# Interface swaps in a minibinder against archaeal ribosomal protein S17

The starting design is a helical minibinder of 75 residues that lies across the strands of its target, the archaeal 30S ribosomal protein S17. Nothing here is measured in a lab: every structure and every outcome is a computed prediction.

Target sequence: MRGQILEGTVVSDKAERTVTVERSFYKFIRKYERYEKRKSKIKAHKPDCIEVRVGDTVKIAECRPLSKTKNFVVVEVKGEE

Starting design: SRRETRSLIRRLKQAERRDEILEIAERLREVAPSEMFQLPLIFLLNNVAWAESPAEVRAIREEFAQDLEDLFEAQ

Predicted starting complex, target first:
């Protein structure tokens, strides 16, 4: 069973070992009967072995098994080179 | 199925407890007819799981349940 892998931009690293990642999605707007691109945030665990900074593009993976709090984990930092 | 998805969204709009919301959202991920439901459901699950108060949980549920209902009716 595979978990979801998502890509997004780090917008906060204030909490210990946690980053906030922002990612776009499409929301249906009834008034205009169309989809509009919106952004929302996902909290993810930052492992000690991966350096992550605000502004980085990262891949995050859904953790299994699920704990009391559902988690994503940073698995890759992209575009740094 | 479409019928089951509608039923779960209706239940989600009435749910107040964190564990109930998480359970319904997980089921929705399994049964929803379109991949377009997955990302909003992931946001809902993640934000509710990290919420620190019942008021935060309720606000998150209200926002995303409406988004899901709007998406369902667009399908």

Residues belong to the binder unless marked as the target's. Helix 3 forms the middle of the interface. L39 rests against target L6, R23 and F25, and I42 against target Q4 and F72. F43 sits among target R23, F25, S40, K41 and I42. N46 and N47 hydrogen-bond to the target backbone, and W50 covers target T18 and K43.

Helix 4 pairs D67 with target K27, and D70 and E73 with target R30, while L71 and A74 meet target Y35 and F28. From helix 2, R29 forms a salt bridge with target E62. Each trial modifies the template, meaning the best design so far.

Trial 1. F43Y and A74W together are predicted to weaken binding. The new hydroxyl of Y43 allows a hydrogen bond to target R23, but the ring loses target K41, while W74 meets target F28 as alanine did. M36, L39 and D70 also lose packing, which suggests that added bulk disturbs the fit. Neither swap is isolated, and neither is kept.

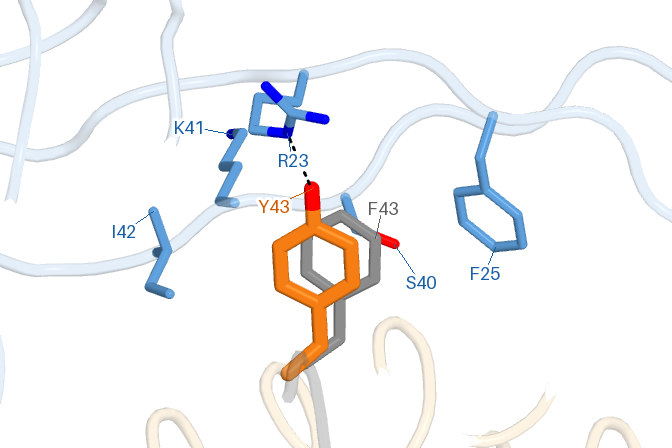
F43Y among target R23, F25, S40, K41 and I42, with the old side chain gray, the new one orange and target residues blue. Here and below, any dashes link polar atoms that lie close in one sampled model; some don't hold up in repeat predictions, and the text doesn't count them.

Trial 2. L22I with A74P comes out behind in the prediction. Position 22 gives up a marginal touch on target K68, and position 74 moves from target F28 to target R30. L39, D70 and L71 lose packing too. Proline lacks the amide hydrogen that a helix uses and may distort the end of helix 4, though the pairing leaves the cause open. The template stands.

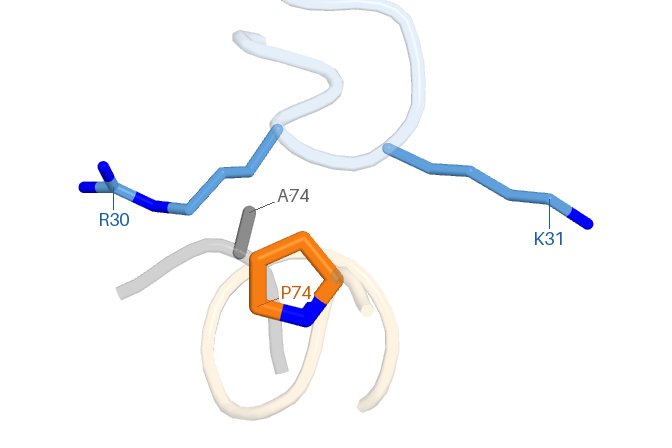
A74P near target R30 and K31, with the old binder laid onto the new pose.

Trial 3. L45I leaves predicted binding about unchanged. Leucine has no stable partner on the target, and isoleucine only grazes target N71. This helix 3 position appears too peripheral for a change in branching to matter, and L45 stays.

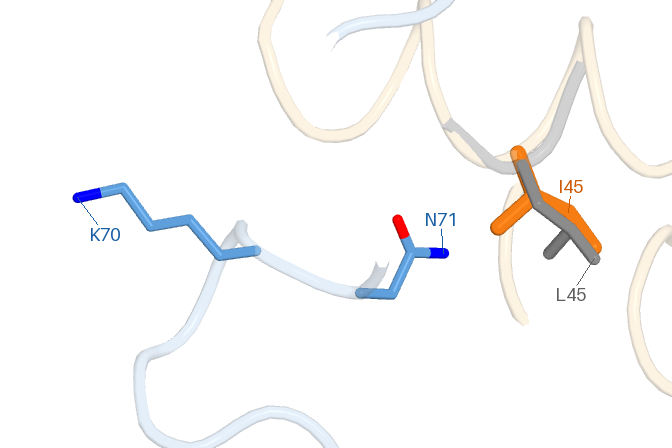
L45I beside target K70 and N71.

Trial 4. F43Q with D67L is computed to be strongly unfavorable. The binder can no longer be placed reliably, so its new contacts are unknown. The swaps remove both the aromatic ring at the center of the interface and the charge that pairs with target K27. Either loss could contribute, and the pair is dropped.

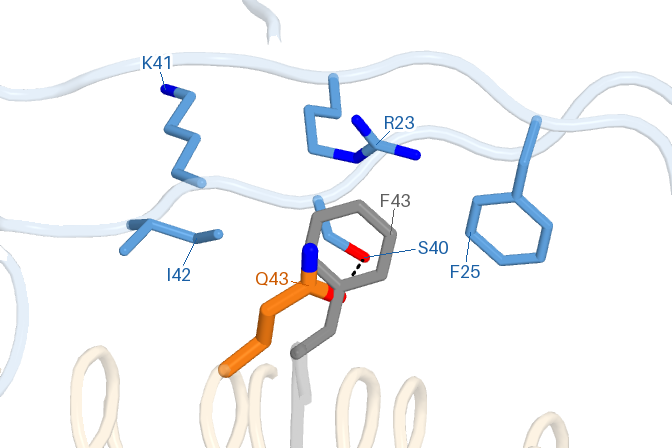
F43Q with target R23, F25, S40, K41 and I42.

Trial 5. N46I is predicted to weaken binding greatly. Asparagine lies against target I42 and hydrogen-bonds to the backbone of target K43, whereas the variant yields no trustworthy complex. An isoleucine side chain cannot make that bond and probably leaves a polar group on the target strand without a partner. N46 stays.

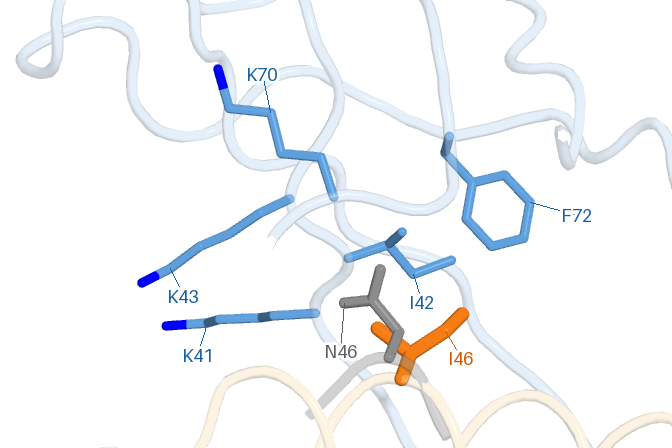
N46I near target K41, I42, K43, K70 and F72.

Trial 6. D67N with L68V comes out level with the template in the prediction. N67 stays against target K27, with a hydrogen bond replacing the salt bridge. Position 68 has no lasting target contact in either form, and Q75 loses its hydrogen bond to target Y35. A neutral polar partner seems adequate for target K27, but the swaps are not carried forward.

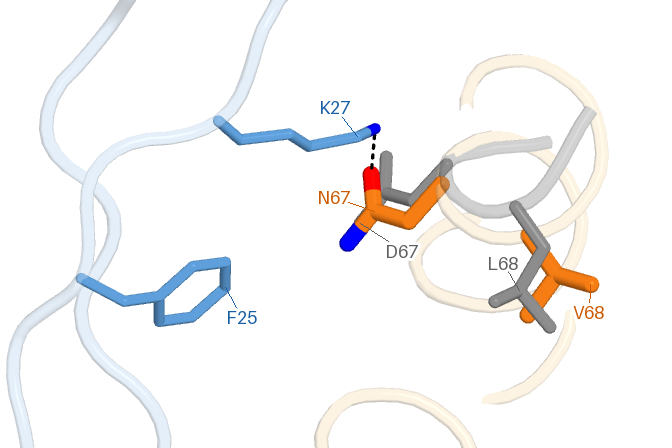
D67N and L68V with target F25 and K27.

Trial 7. L71V is computed to be unfavorable. Leucine leans on target Y35, which the shorter valine apparently cannot reach. D70 loses packing against target R30, and Q75 its bond to target Y35. New salt bridges, from E63 and D67 to target R38 and from D70 to target K27, do not make up the difference. L71 is retained.

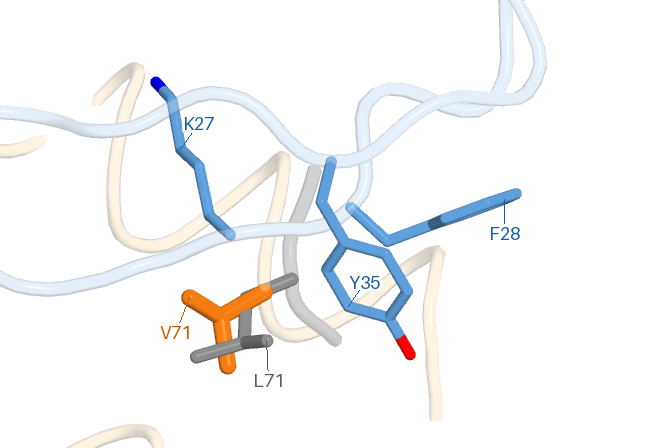
L71V near target K27, F28 and Y35.

Trial 8. R29N is predicted to weaken binding. The salt bridge from helix 2 to target E62 disappears, and asparagine finds no replacement partner. It likely lacks both the reach and the positive charge that this acidic spot calls for, so the template keeps arginine.

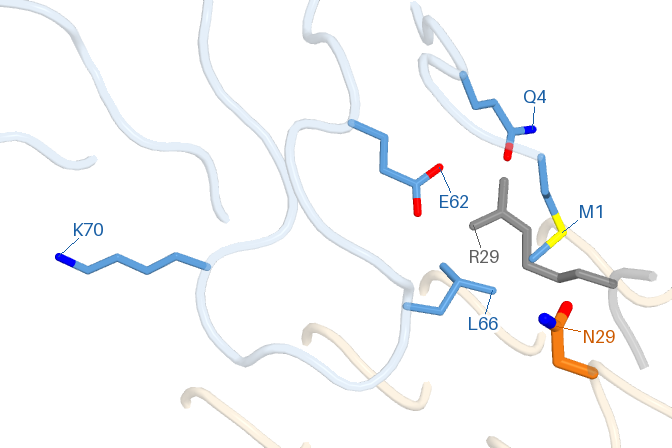
R29N with target M1, Q4, E62, L66 and K70.

Trial 9. F64W is predicted to strengthen binding. From helix 4, phenylalanine only brushes target S40, while tryptophan settles against target F25 and S40. The larger ring plausibly fills spare room next to F43, which touches the same two residues. W64 enters the template.

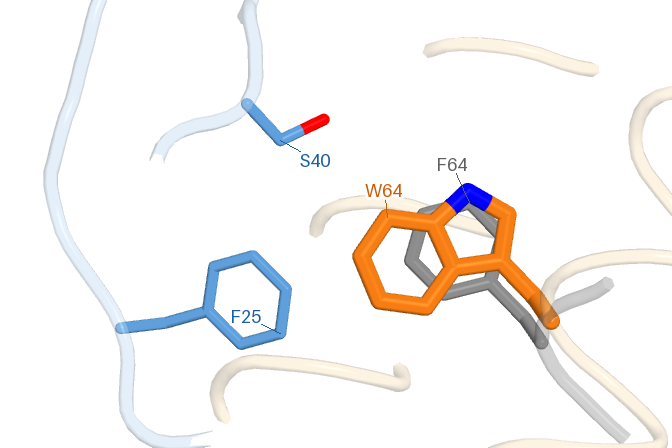
F64W beside target F25 and S40.

Trial 10. W50L comes out far behind in the prediction. In the template, tryptophan spans target T18, K43 and H45, but with leucine no dependable arrangement emerges. Leucine is also hydrophobic, so the broad, flat shape of the indole is probably what this surface needs. W50 stays.

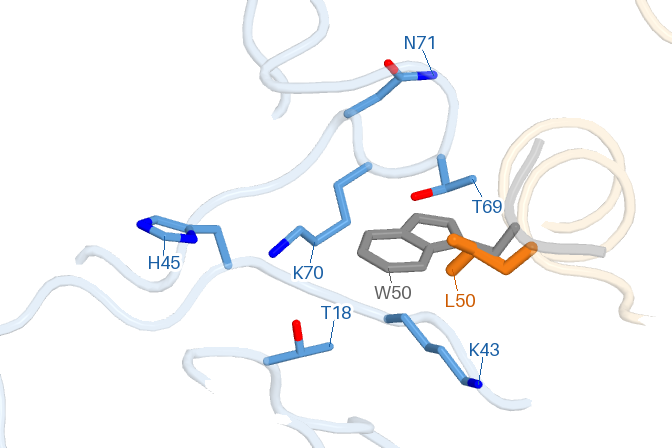
W50L among target T18, K43, H45, T69, K70 and N71.

Trial 11. L71M is computed to be strongly unfavorable and is discarded. Like valine, methionine loses the contact with target Y35. It is not short of reach, so leucine's particular shape seems to matter more than length alone. That lost contact does not explain why the penalty is so large.

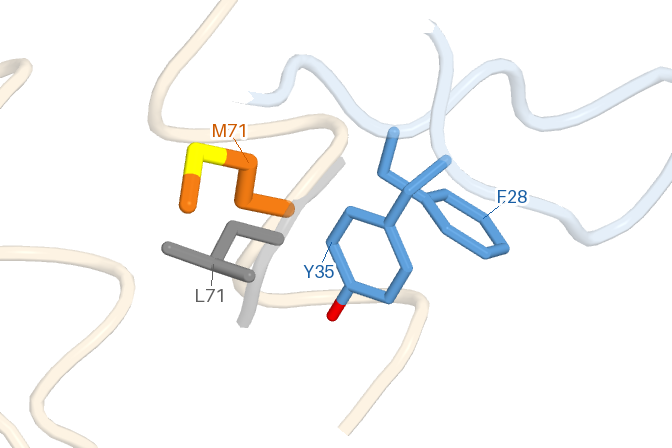
L71M near target F28 and Y35.

Trial 12. E30D with L45Q comes out ahead in the prediction. E30 has no regular target partner, but D30 forms a salt bridge with target R2, as does nearby E26. Q45 gives up leucine's faint contact with target K70. Better charge pairing along helix 2 is a plausible reason, although a polar residue at the edge of the interface may also help, and the two effects cannot be separated. Both swaps join the template.

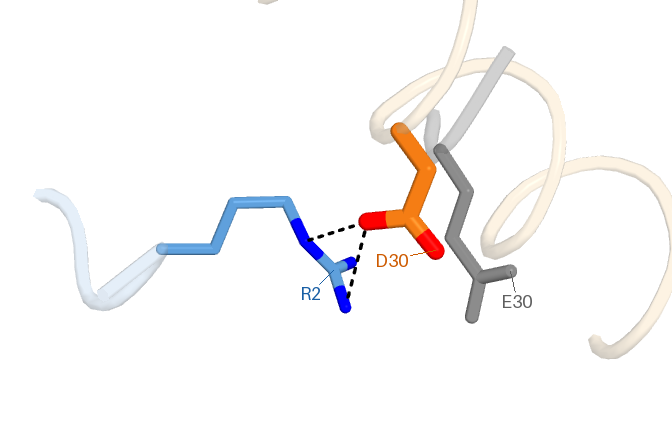
E30D beside target R2.

Trial 13. N47Q is computed to be favorable. Glutamine preserves the hydrogen bond to the backbone of target K41 and adds one to target S40. Its extra methylene seems to let the same amide chemistry reach both partners on the strand. Q47 is carried forward.

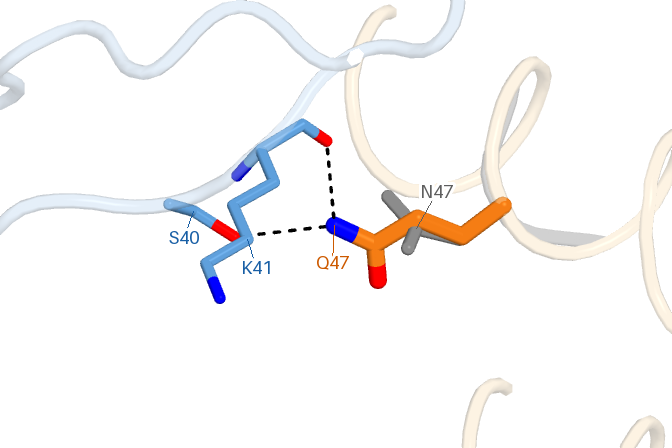
N47Q with target S40 and K41.

Trial 14. P40L is predicted to weaken binding sharply. Proline only skims target F25, yet the leucine variant has no reliable placement, so direct contacts do not account for the result. Proline may set the local shape of helix 3, or leucine may crowd the target's ring. P40 remains.

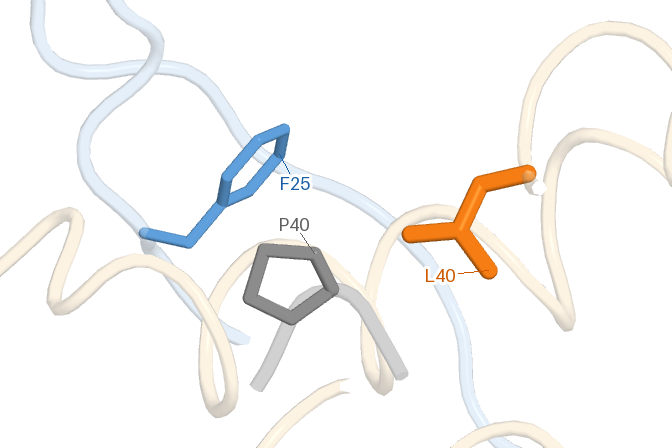
P40L near target F25, with the variant laid onto the earlier design's pose.

Trial 15. Q45E makes no clear difference to predicted binding. In the current template, glutamine lightly touches target E62 and K70. Glutamate puts a negative charge close to target E62 at no evident cost, which again points to a tolerant position on the rim. The template keeps Q45.

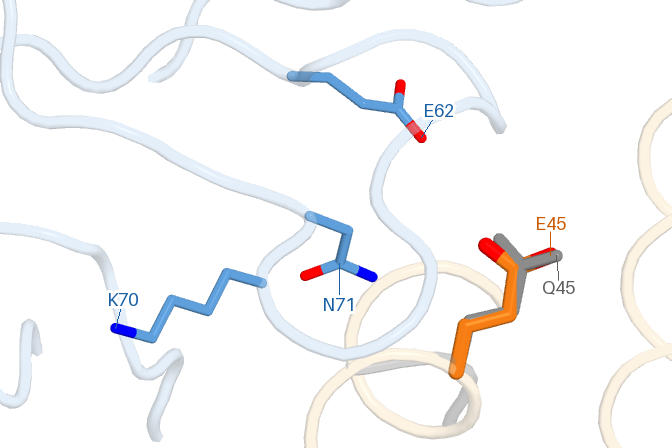
Q45E beside target E62, K70 and N71.

Trial 16. F43L comes out far behind in the prediction and is not kept. Leucine still meets target F25, S40 and I42 but loses target R23 and K41. Q47 also loses its bond to the backbone of target K41, and W64 its contact with target S40. This single swap suggests that the phenyl ring both fills the site and holds its neighbors in position, consistent with the paired trials involving tyrosine and glutamine.

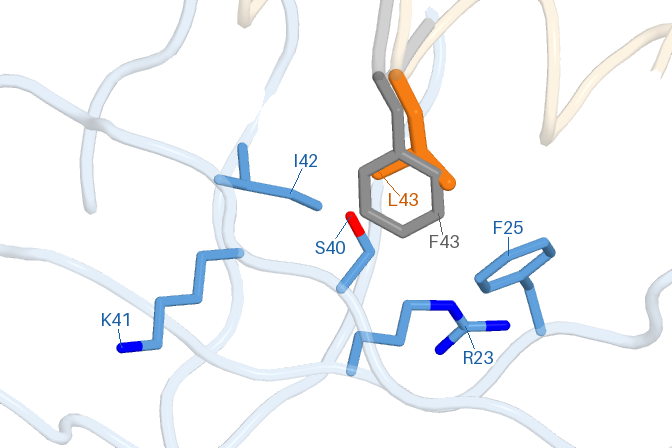
F43L among target R23, F25, S40, K41 and I42.

Trial 17. R29H is computed to be unfavorable. Histidine lies against target R2 instead of pairing with target E62, and an added contact between W50 and target H45 does not compensate. Like asparagine, histidine is shorter than arginine and largely uncharged, which could explain both results. R29 stays.

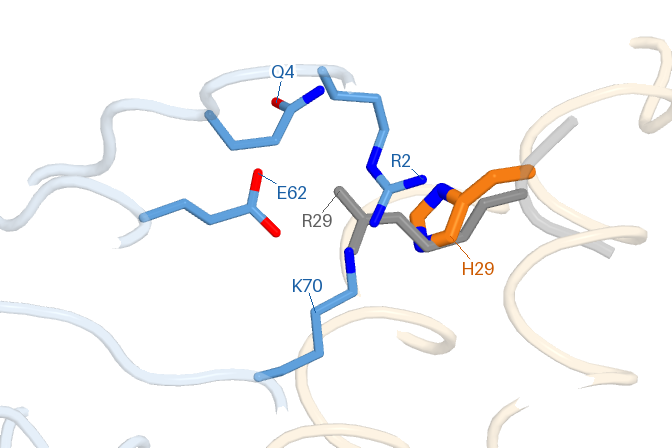
R29H with target R2, Q4, E62 and K70.

The best design overall is the template from trial 13, carrying E30D, L45Q, N47Q and F64W. It comes out far ahead of the starting design in the prediction, and its interface is modelled with confidence.

Final design: SRRETRSLIRRLKQAERRDEILEIAERLRDVAPSEMFQLPLIFLQNQVAWAESPAEVRAIREEWAQDLEDLFEAQ

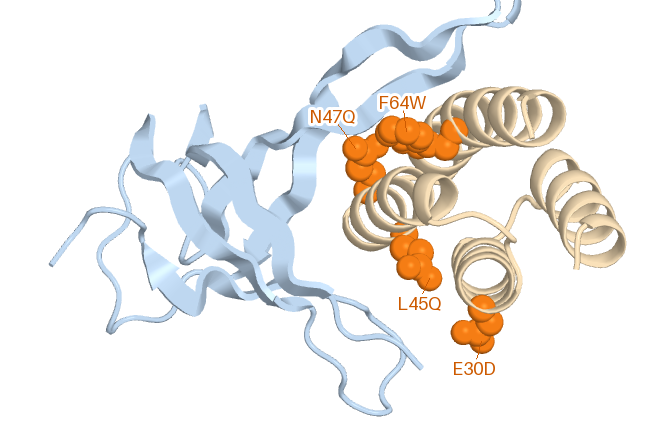
The whole final complex, with the target pale blue, the binder pale orange and side chains that differ from the start as orange spheres.

Against this target, the predictions favor aromatic rings and amides laid across the strands. The center calls for phenylalanine at 43 and tryptophan at 64 around target F25 and S40, with another tryptophan at 50 over target T18 and K43. Asparagine at 46 and glutamine at 47 supply hydrogen bonds to the target backbone, the latter also reaching target S40. On the flanks, the predictions prefer leucine at 71 against target Y35 and arginine at 29 opposite target E62. Aspartate at 30, facing target R2, is favored in combination with glutamine at 45. Acidic residues also meet target K27, R30 and K70 in the final model, although a neutral amide appears sufficient at 67.

The predictions argue against shrinking the rings at 43 and 50, putting a hydrophobe in place of the amide at 46, or removing the long positive side chain at 29. They also disfavor leucine in place of P40, and even similar hydrophobes in place of L71. Tryptophan and proline at 74 are suspect, though each is seen only alongside another swap. Position 45 appears to leave the most freedom.